Student: An aspartate on a helix, flanked by small and nonpolar side chains, marks this site on formyltetrahydrofolate deformylase from Gammaproteobacteria. The binder is a nanobody, numbered sequentially rather than by an antibody scheme.

The target is: MHSLQRKVLRTICPDQKGLIARITNICYKHELNIVQNNEFVDHRTGRFFMRTELEGIFNDVTLLADLDSALPEGSVRELNPAGVAASSFWSPKKRIVWAIC

The starting nanobody is: EVQLVESGGGLVQAGGSLRLSCAASGFTFSIYSMDWYRQAPGKQRVVVASISKNGYPAYSNSVKGRFTISRDNAKNTVYLQMNSLKPEDTAVYYCAARLHTLGEPPTYYWGQGTQVTVSS

Structure prediction before any mutation:
């Protein structure tokens, strides 16, 4: 029996149609509840940013692979337990972005 | 007919290495995610590694840093390089192919498995 966990999914990818729908549909198919979700597009760089806080029983390995398959080339994803800081991959300017989201 | 055929299993001493292969046929390999699962005696089958259609690898915490998944779409084959093997890695290892598309149920294919035994 697995216990419920809370994790934060951070997604960056080139902006295009249907990104929110793709990400949320995969979370749904993994039976994860979206507790909080924030997203925005940086029009200067054409990049989409999304922070999704999730609750449920996680299979991190297949979740991340499914997200990669559904998202455009050049996408990156990070899944961390709730309360863990984003990796150093995120610049100080991107840290401000995640604070807004 | 869909087929996934695992090979490369066997008996190895702790600290050793093995390379598993899974040859696929009967479906469009290049659009599937490929997984390695394992099932130890009396335990549930659990995923240890997955590789997306784009070559993005993901690993369980128990194997991260020791196992490497890769794929060769020209050969319709997925590999699992297992280094620094431990007795707790002893299990039957299964190859699986998985496809998710928007609006469709997932498609899932399984191999028959290959035994890996790690002795002290």
């Amino acid at each position: 029996m697995h216990s419920l966990q809370r994790k934060v999914l951070r997604t960056i990818c080139p902006d295009q149609k249907g990104l929110i729908a793709r990400i949320t549909n995969i979370c749904y198919k993994h039976e994860l509840n979206i507790v909080q979700n924030n997203e925005f597009v940086d029009h200067r760089t054409g990049r989409f940013f999304m922070r999704t806080e999730l609750e449920g029983i996680f299979n991190d390995v297949t979740l991340l692979a499914d997200l990669d398959s559904a998202l455009p080339e050049g996408s990156v994803r990070e899944l961390n337990p709730a309360g863990v800081a984003a990796s150093s991959f995120w610049s100080p300017k991107k840290r401000i972005v995640w604070a807004i989201c | 007919e869909v087929q996934l055929v695992e090979s490369g299993g066997g008996l190895v001493q702790a600290g050793g290495s093995l390379r598993l292969s899974c040859a696929a046929s009967g479906f469009t390999f290049s659009i599937y995610s490929m997984d390695w699962y394992r099932q130890a005696p009396g335990k549930q089958r659990v995923v240890v590694a997955s590789i997306s259609k784009n070559g993005y690898p993901a690993y369980s915490n128990s194997v991260k840093g020791r196992f490497t998944i890769s794929r060769d779409n020209a050969k319709n084959t997925v590999y699992l390089q297992m280094n620094s093997l431990k007795p707790e890695d002893t299990a039957v290892y299964y190859c699986a192919a998985r496809l998710h598309t928007l609006g469709e149920p997932p498609t899932y294919y399984w191999g028959q498995g290959t035994q890996v035994t790690v002795s002290s």

Tutor: Every structure and outcome here is calculated, not measured. The starting nanobody, our first baseline, has no reliably predicted binding position, so its contacts are unknown.

Student: What happens with Y56D in CDR2 plus E104W in CDR3?

Tutor: Predicted affinity falls. The variant has no dependable pose either, and neither substitution can be blamed alone.

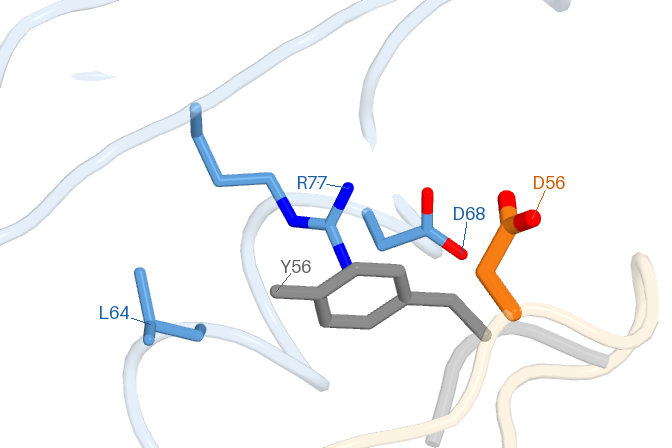
Y56D is shown with target Leu64, Asp68 and Arg77, with the old side chain gray, the new one orange and target residues blue. Here and below, any dashes link polar atoms that lie close in one sampled model; the text follows the consensus of the predictions, so the two can differ.

Student: And Y56D paired with A58W, also in CDR2?

Tutor: The calculation disfavors that pair. Its placement is uncertain, so contacts cannot say why.

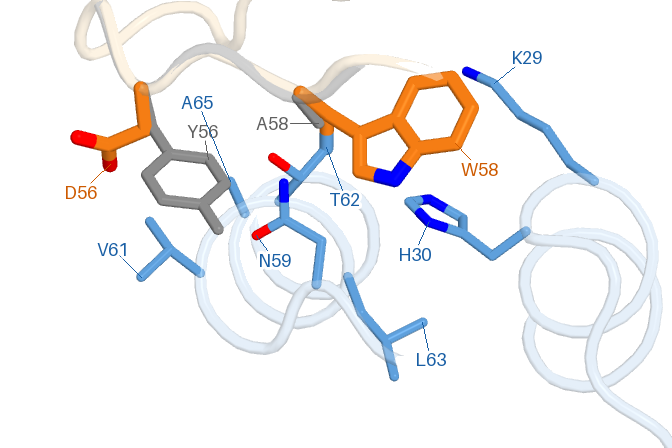
A58W and Y56D are shown with target residues including Val61, Thr62 and Ala65, with the old binder laid onto the new pose.

Student: What about S33D, putting an acid in CDR1?

Tutor: The modelled interaction gets weaker, with no trustworthy structure to interpret.

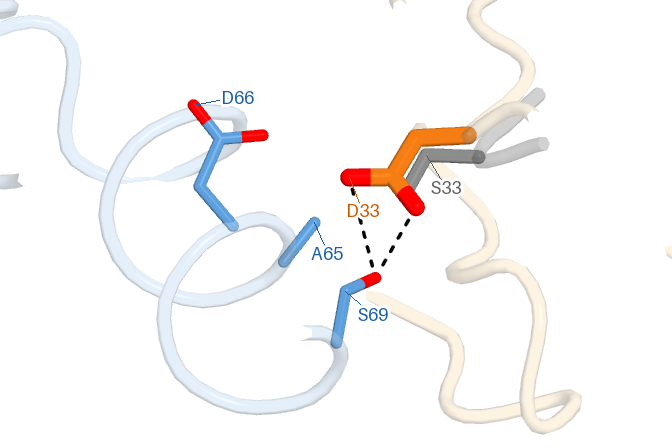
S33D is shown with target Ala65, Asp66 and Ser69.

Student: R98K keeps a positive charge in CDR3. How does it fare?

Tutor: It is disfavored by the calculation. Lysine apparently cannot stand in for arginine, though the pose remains unresolved.

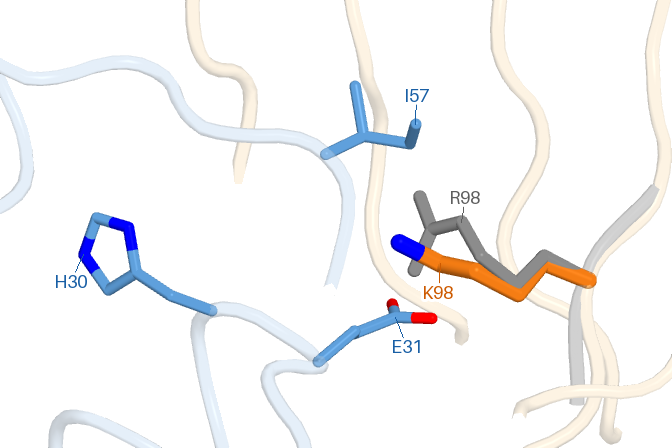
R98K is shown with target His30, Glu31 and Ile57, with the old binder laid onto the new pose.

Student: And reversing a CDR3 charge with E104R?

Tutor: Predicted affinity stays about level, and no clear pose emerges. The starting sequence remains the baseline.

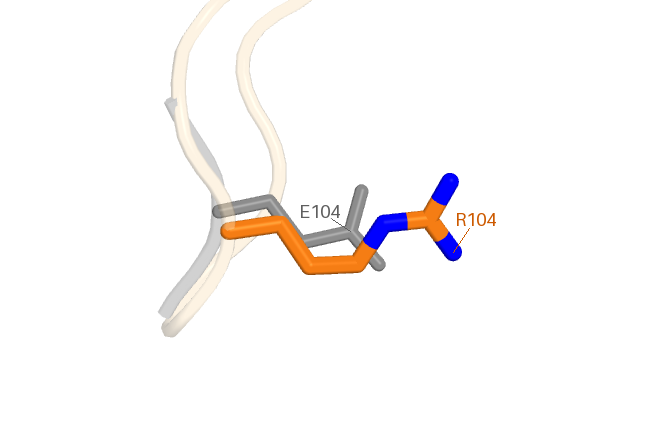
E104R is shown with no target residue close enough to draw.

Student: What do S52I and Y56F do together in CDR2?

Tutor: They weaken the modelled interaction. Each removes a hydroxyl, but without a settled pose the cause is unknown.

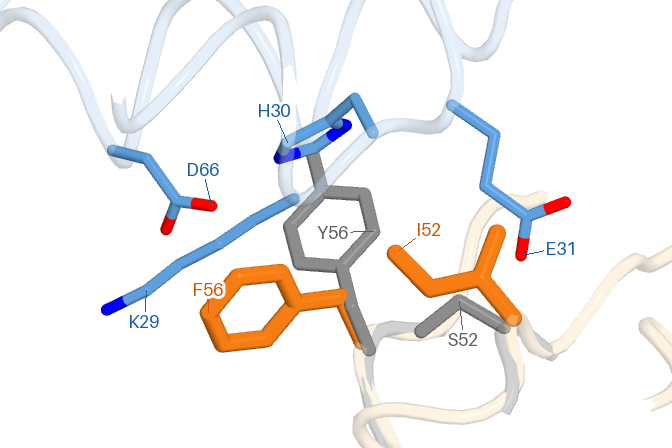
S52I and Y56F are shown with target Lys29, His30, Glu31 and Asp66, with the old binder laid onto the new pose.

Student: What about A58V alone?

Tutor: Predicted affinity rises sharply, and this becomes the baseline. There is now a confident pose, with binder Val58 against target Val61, Leu64 and Ala65. Those residues form a nonpolar patch on one helix face, which branched valine probably covers better than alanine's single methyl.

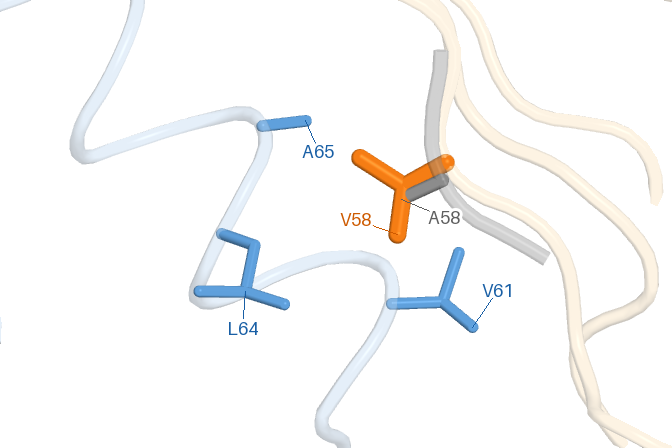
A58V is shown with target Val61, Leu64 and Ala65.

Student: H100Y and T101E come together in CDR3. Binder His100 rests against target Lys29 and Asp66 and hydrogen-bonds to the latter, while Thr101 makes a backbone hydrogen bond to Lys29. What follows?

Tutor: The pair is favored by the calculation, and both are carried forward. Tyr100 touches target Ile26, Lys29, His30 and Asp66, whereas Glu101 only grazes Asn25 and Lys29. Binder Ser52 also gains contact with target Ser69, and binder Pro106 with Lys29. The larger ring's broader packing may outweigh the lost hydrogen bonds, but the two substitutions' effects cannot be separated.

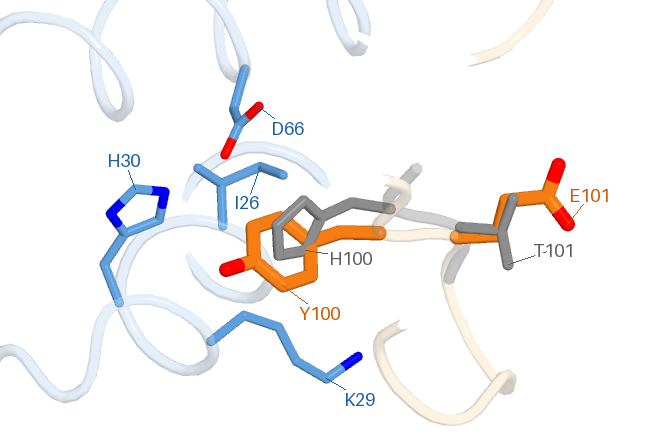
H100Y and T101E are shown with target Ile26, Lys29, His30 and Asp66.

Student: Binder Tyr56 lies against target Asp68. What does Y56T do?

Tutor: The modelled interaction gets weaker. Thr56 still touches Asp68 and even hydrogen-bonds to it, but binder Ser52 loses contact with target Ala65. The new bond may not repay the loss of a broad aromatic surface.

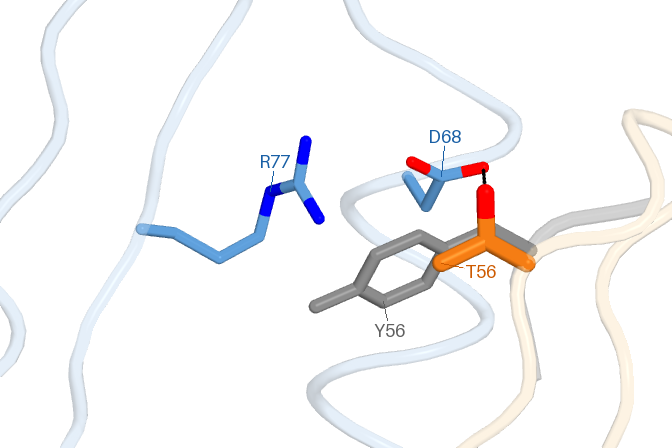
Y56T is shown with target Asp68 and Arg77.

Student: And Y56K, replacing that ring beside Asp68 with a positive charge?

Tutor: Predicted affinity falls. Lys56 touches Asp68 without forming a salt bridge. Binder Asn54 loses its hydrogen bond to Asp68, and Ser52 its contact with Ala65, so lysine seems to unsettle its neighbors for little return.

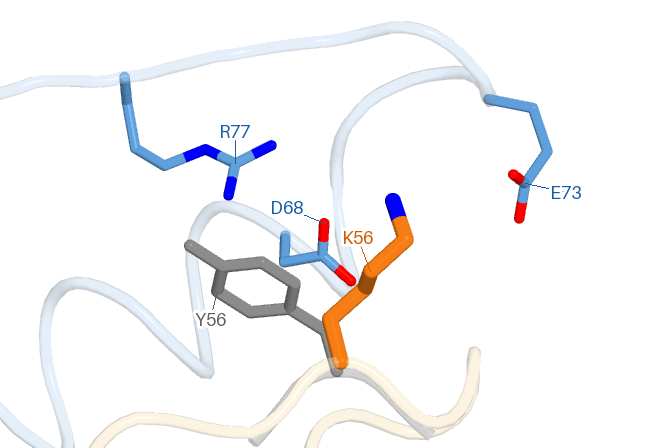
Y56K is shown with target Asp68, Glu73 and Arg77.

Student: What if Y56R replaces the ring on Asp68, while S33T replaces a binder serine that hydrogen-bonds to target Asp66 and Ser69?

Tutor: The calculation finds little difference, so the baseline stays. Arg56 forms a salt bridge with Asp68 but sits near the target's positive Arg77. Thr33 keeps the Ser69 bond and touches target Ala65. Elsewhere, binder Val47 and Leu102 gain contacts, while Ser50, Ser52 and Glu104 lose some. Gains and losses plausibly cancel.

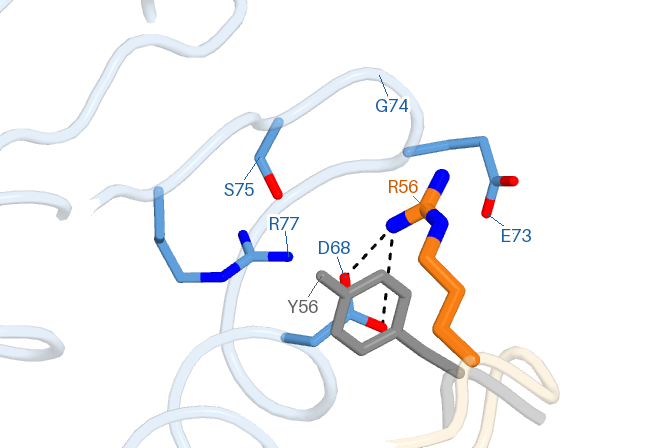
Y56R is shown with target residues including Asp68, Glu73 and Arg77.

Student: Binder Val58 sits on target Val61, Leu64 and Ala65. How does V58L compare?

Tutor: It is disfavored by the calculation. Leu58 reaches the same patch, but binder Tyr100 loses contact with target Ile26. Perhaps the longer side chain shifts the nanobody. With alanine also less favored, the patch appears to select for size and shape as well as nonpolar character.

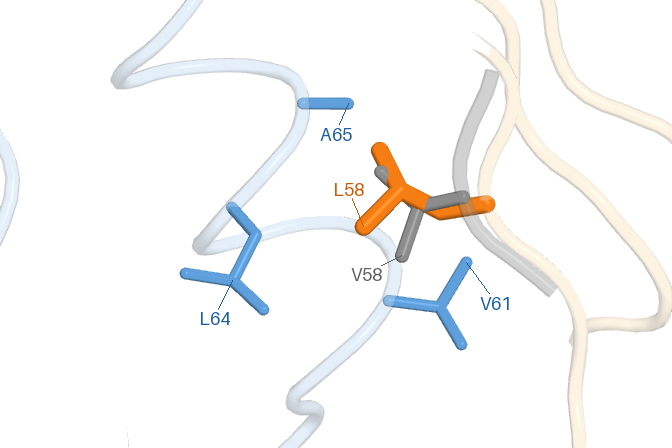
V58L is shown with target Val61, Leu64 and Ala65.

Student: Asp35 in CDR1 only brushes target Thr62. What about D35T?

Tutor: Predicted affinity is essentially unchanged, and Asp35 stays. Thr35 is just as marginal against Thr62. Hydrogen bonds appear from binder Ser33 to the target's Ala65 backbone, and from binder Tyr100 to His30 and Asp66, yet they bring no clear computed benefit.

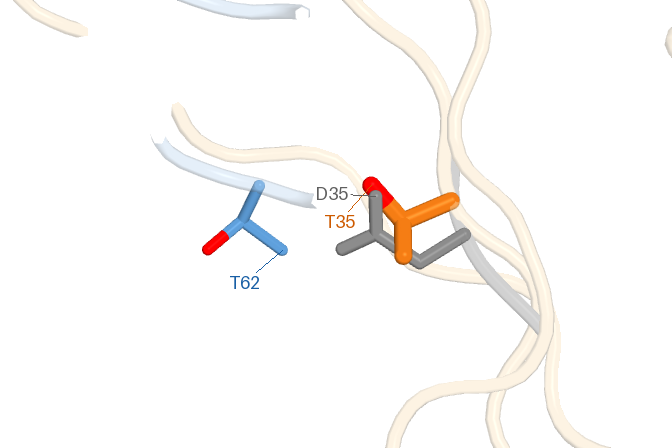
D35T is shown with target Thr62.

Student: Binder Arg98 leans on target Thr62 and forms a salt bridge with Asp66, our helix aspartate. What happens with R98Y?

Tutor: The modelled interaction gets far weaker, and the nanobody can no longer be placed reliably. Tyrosine cannot supply that charge pairing, which probably anchors the interface. The earlier lysine result hints that arginine's reach or hydrogen-bonding geometry matters too.

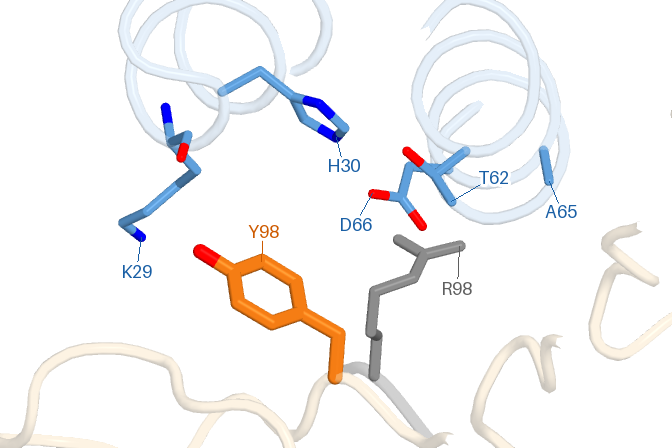
R98Y is shown with target residues including Thr62, Ala65 and Asp66, with the variant laid onto the earlier design's pose.

Student: What about S33V, at the serine that bonds to target Asp66 and Ser69?

Tutor: Predicted affinity rises, and Val33 joins the baseline. It gives up those bonds and nestles against target Ala65, which binder Ser52 stops touching, while framework Val47 gains contact with target Thr62. Nonpolar packing may be worth more here than hydrogen bonds that water can also provide. Losing the Ser52 contact is evidently tolerable, so that alone is unlikely to explain the position 56 results.

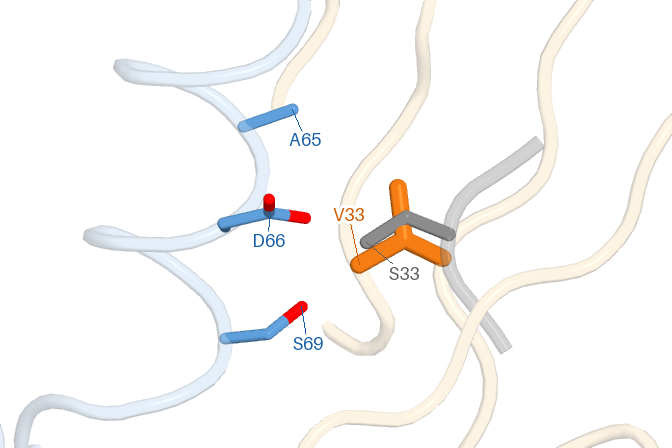
S33V is shown with target Ala65, Asp66 and Ser69.

Student: Tyr108 in CDR3 has no lasting contact with the target. What does Y108T do?

Tutor: The calculation favors it, and it is kept. Thr108 makes no consistent contact either, so the contacts do not explain the gain.

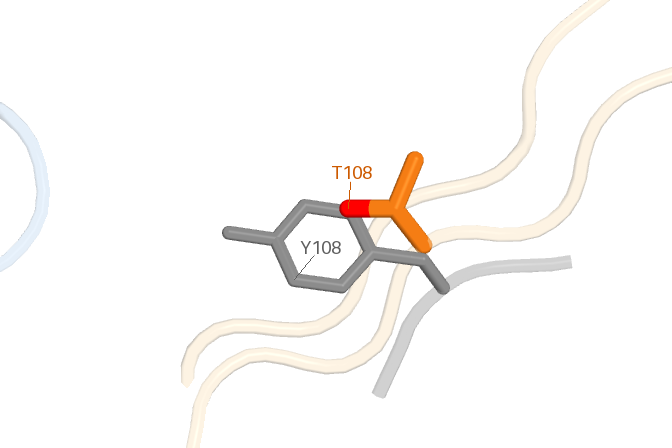
Y108T is shown with no target residue close enough to draw.

Student: Which design comes out best overall?

Tutor: The one carrying S33V, A58V, H100Y, T101E and Y108T. Its predicted affinity is far above the start's, and its interface is modelled with confidence.

Its sequence is: EVQLVESGGGLVQAGGSLRLSCAASGFTFSIYVMDWYRQAPGKQRVVVASISKNGYPVYSNSVKGRFTISRDNAKNTVYLQMNSLKPEDTAVYYCAARLYELGEPPTTYWGQGTQVTVSS

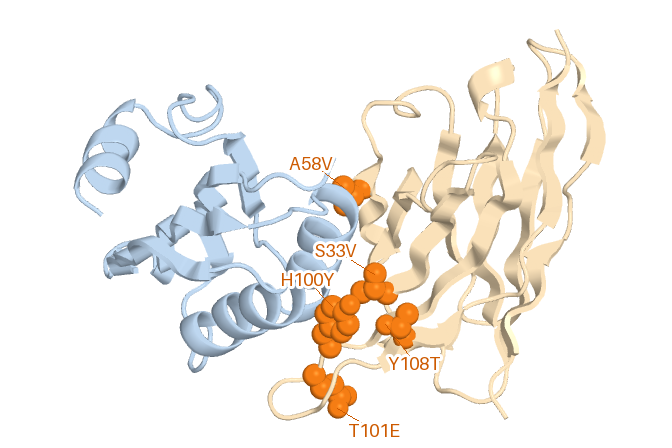
The whole final complex is shown with the target pale blue, the binder pale orange and side chains that differ from the start as orange spheres.

Student: So what does this target want from a binder?

Tutor: The predictions favor compact nonpolar side chains along its helix: valine at binder position 58 against target Val61, Leu64 and Ala65, and valine at 33 against Ala65. They also favor arginine at 98, paired with target Asp66.

Around that core, binder Tyr56 rests on target Asp68, while Ser52 and Asn54 hydrogen-bond to it. In CDR3, Tyr100 covers target Lys29, His30 and Asp66, and the backbones of Glu101 and Glu104 bond to Lys29, though Tyr100 and Glu101 are supported only as a pair. Threonine is favored at 108 for unclear reasons.

The predictions argue against lysine or tyrosine at 98, alanine or leucine at 58, threonine or lysine at 56 and, on evidence without a clear pose, aspartate at 33. They also caution against judging a substitution by its added hydrogen bonds, since a close nonpolar fit can count for more here.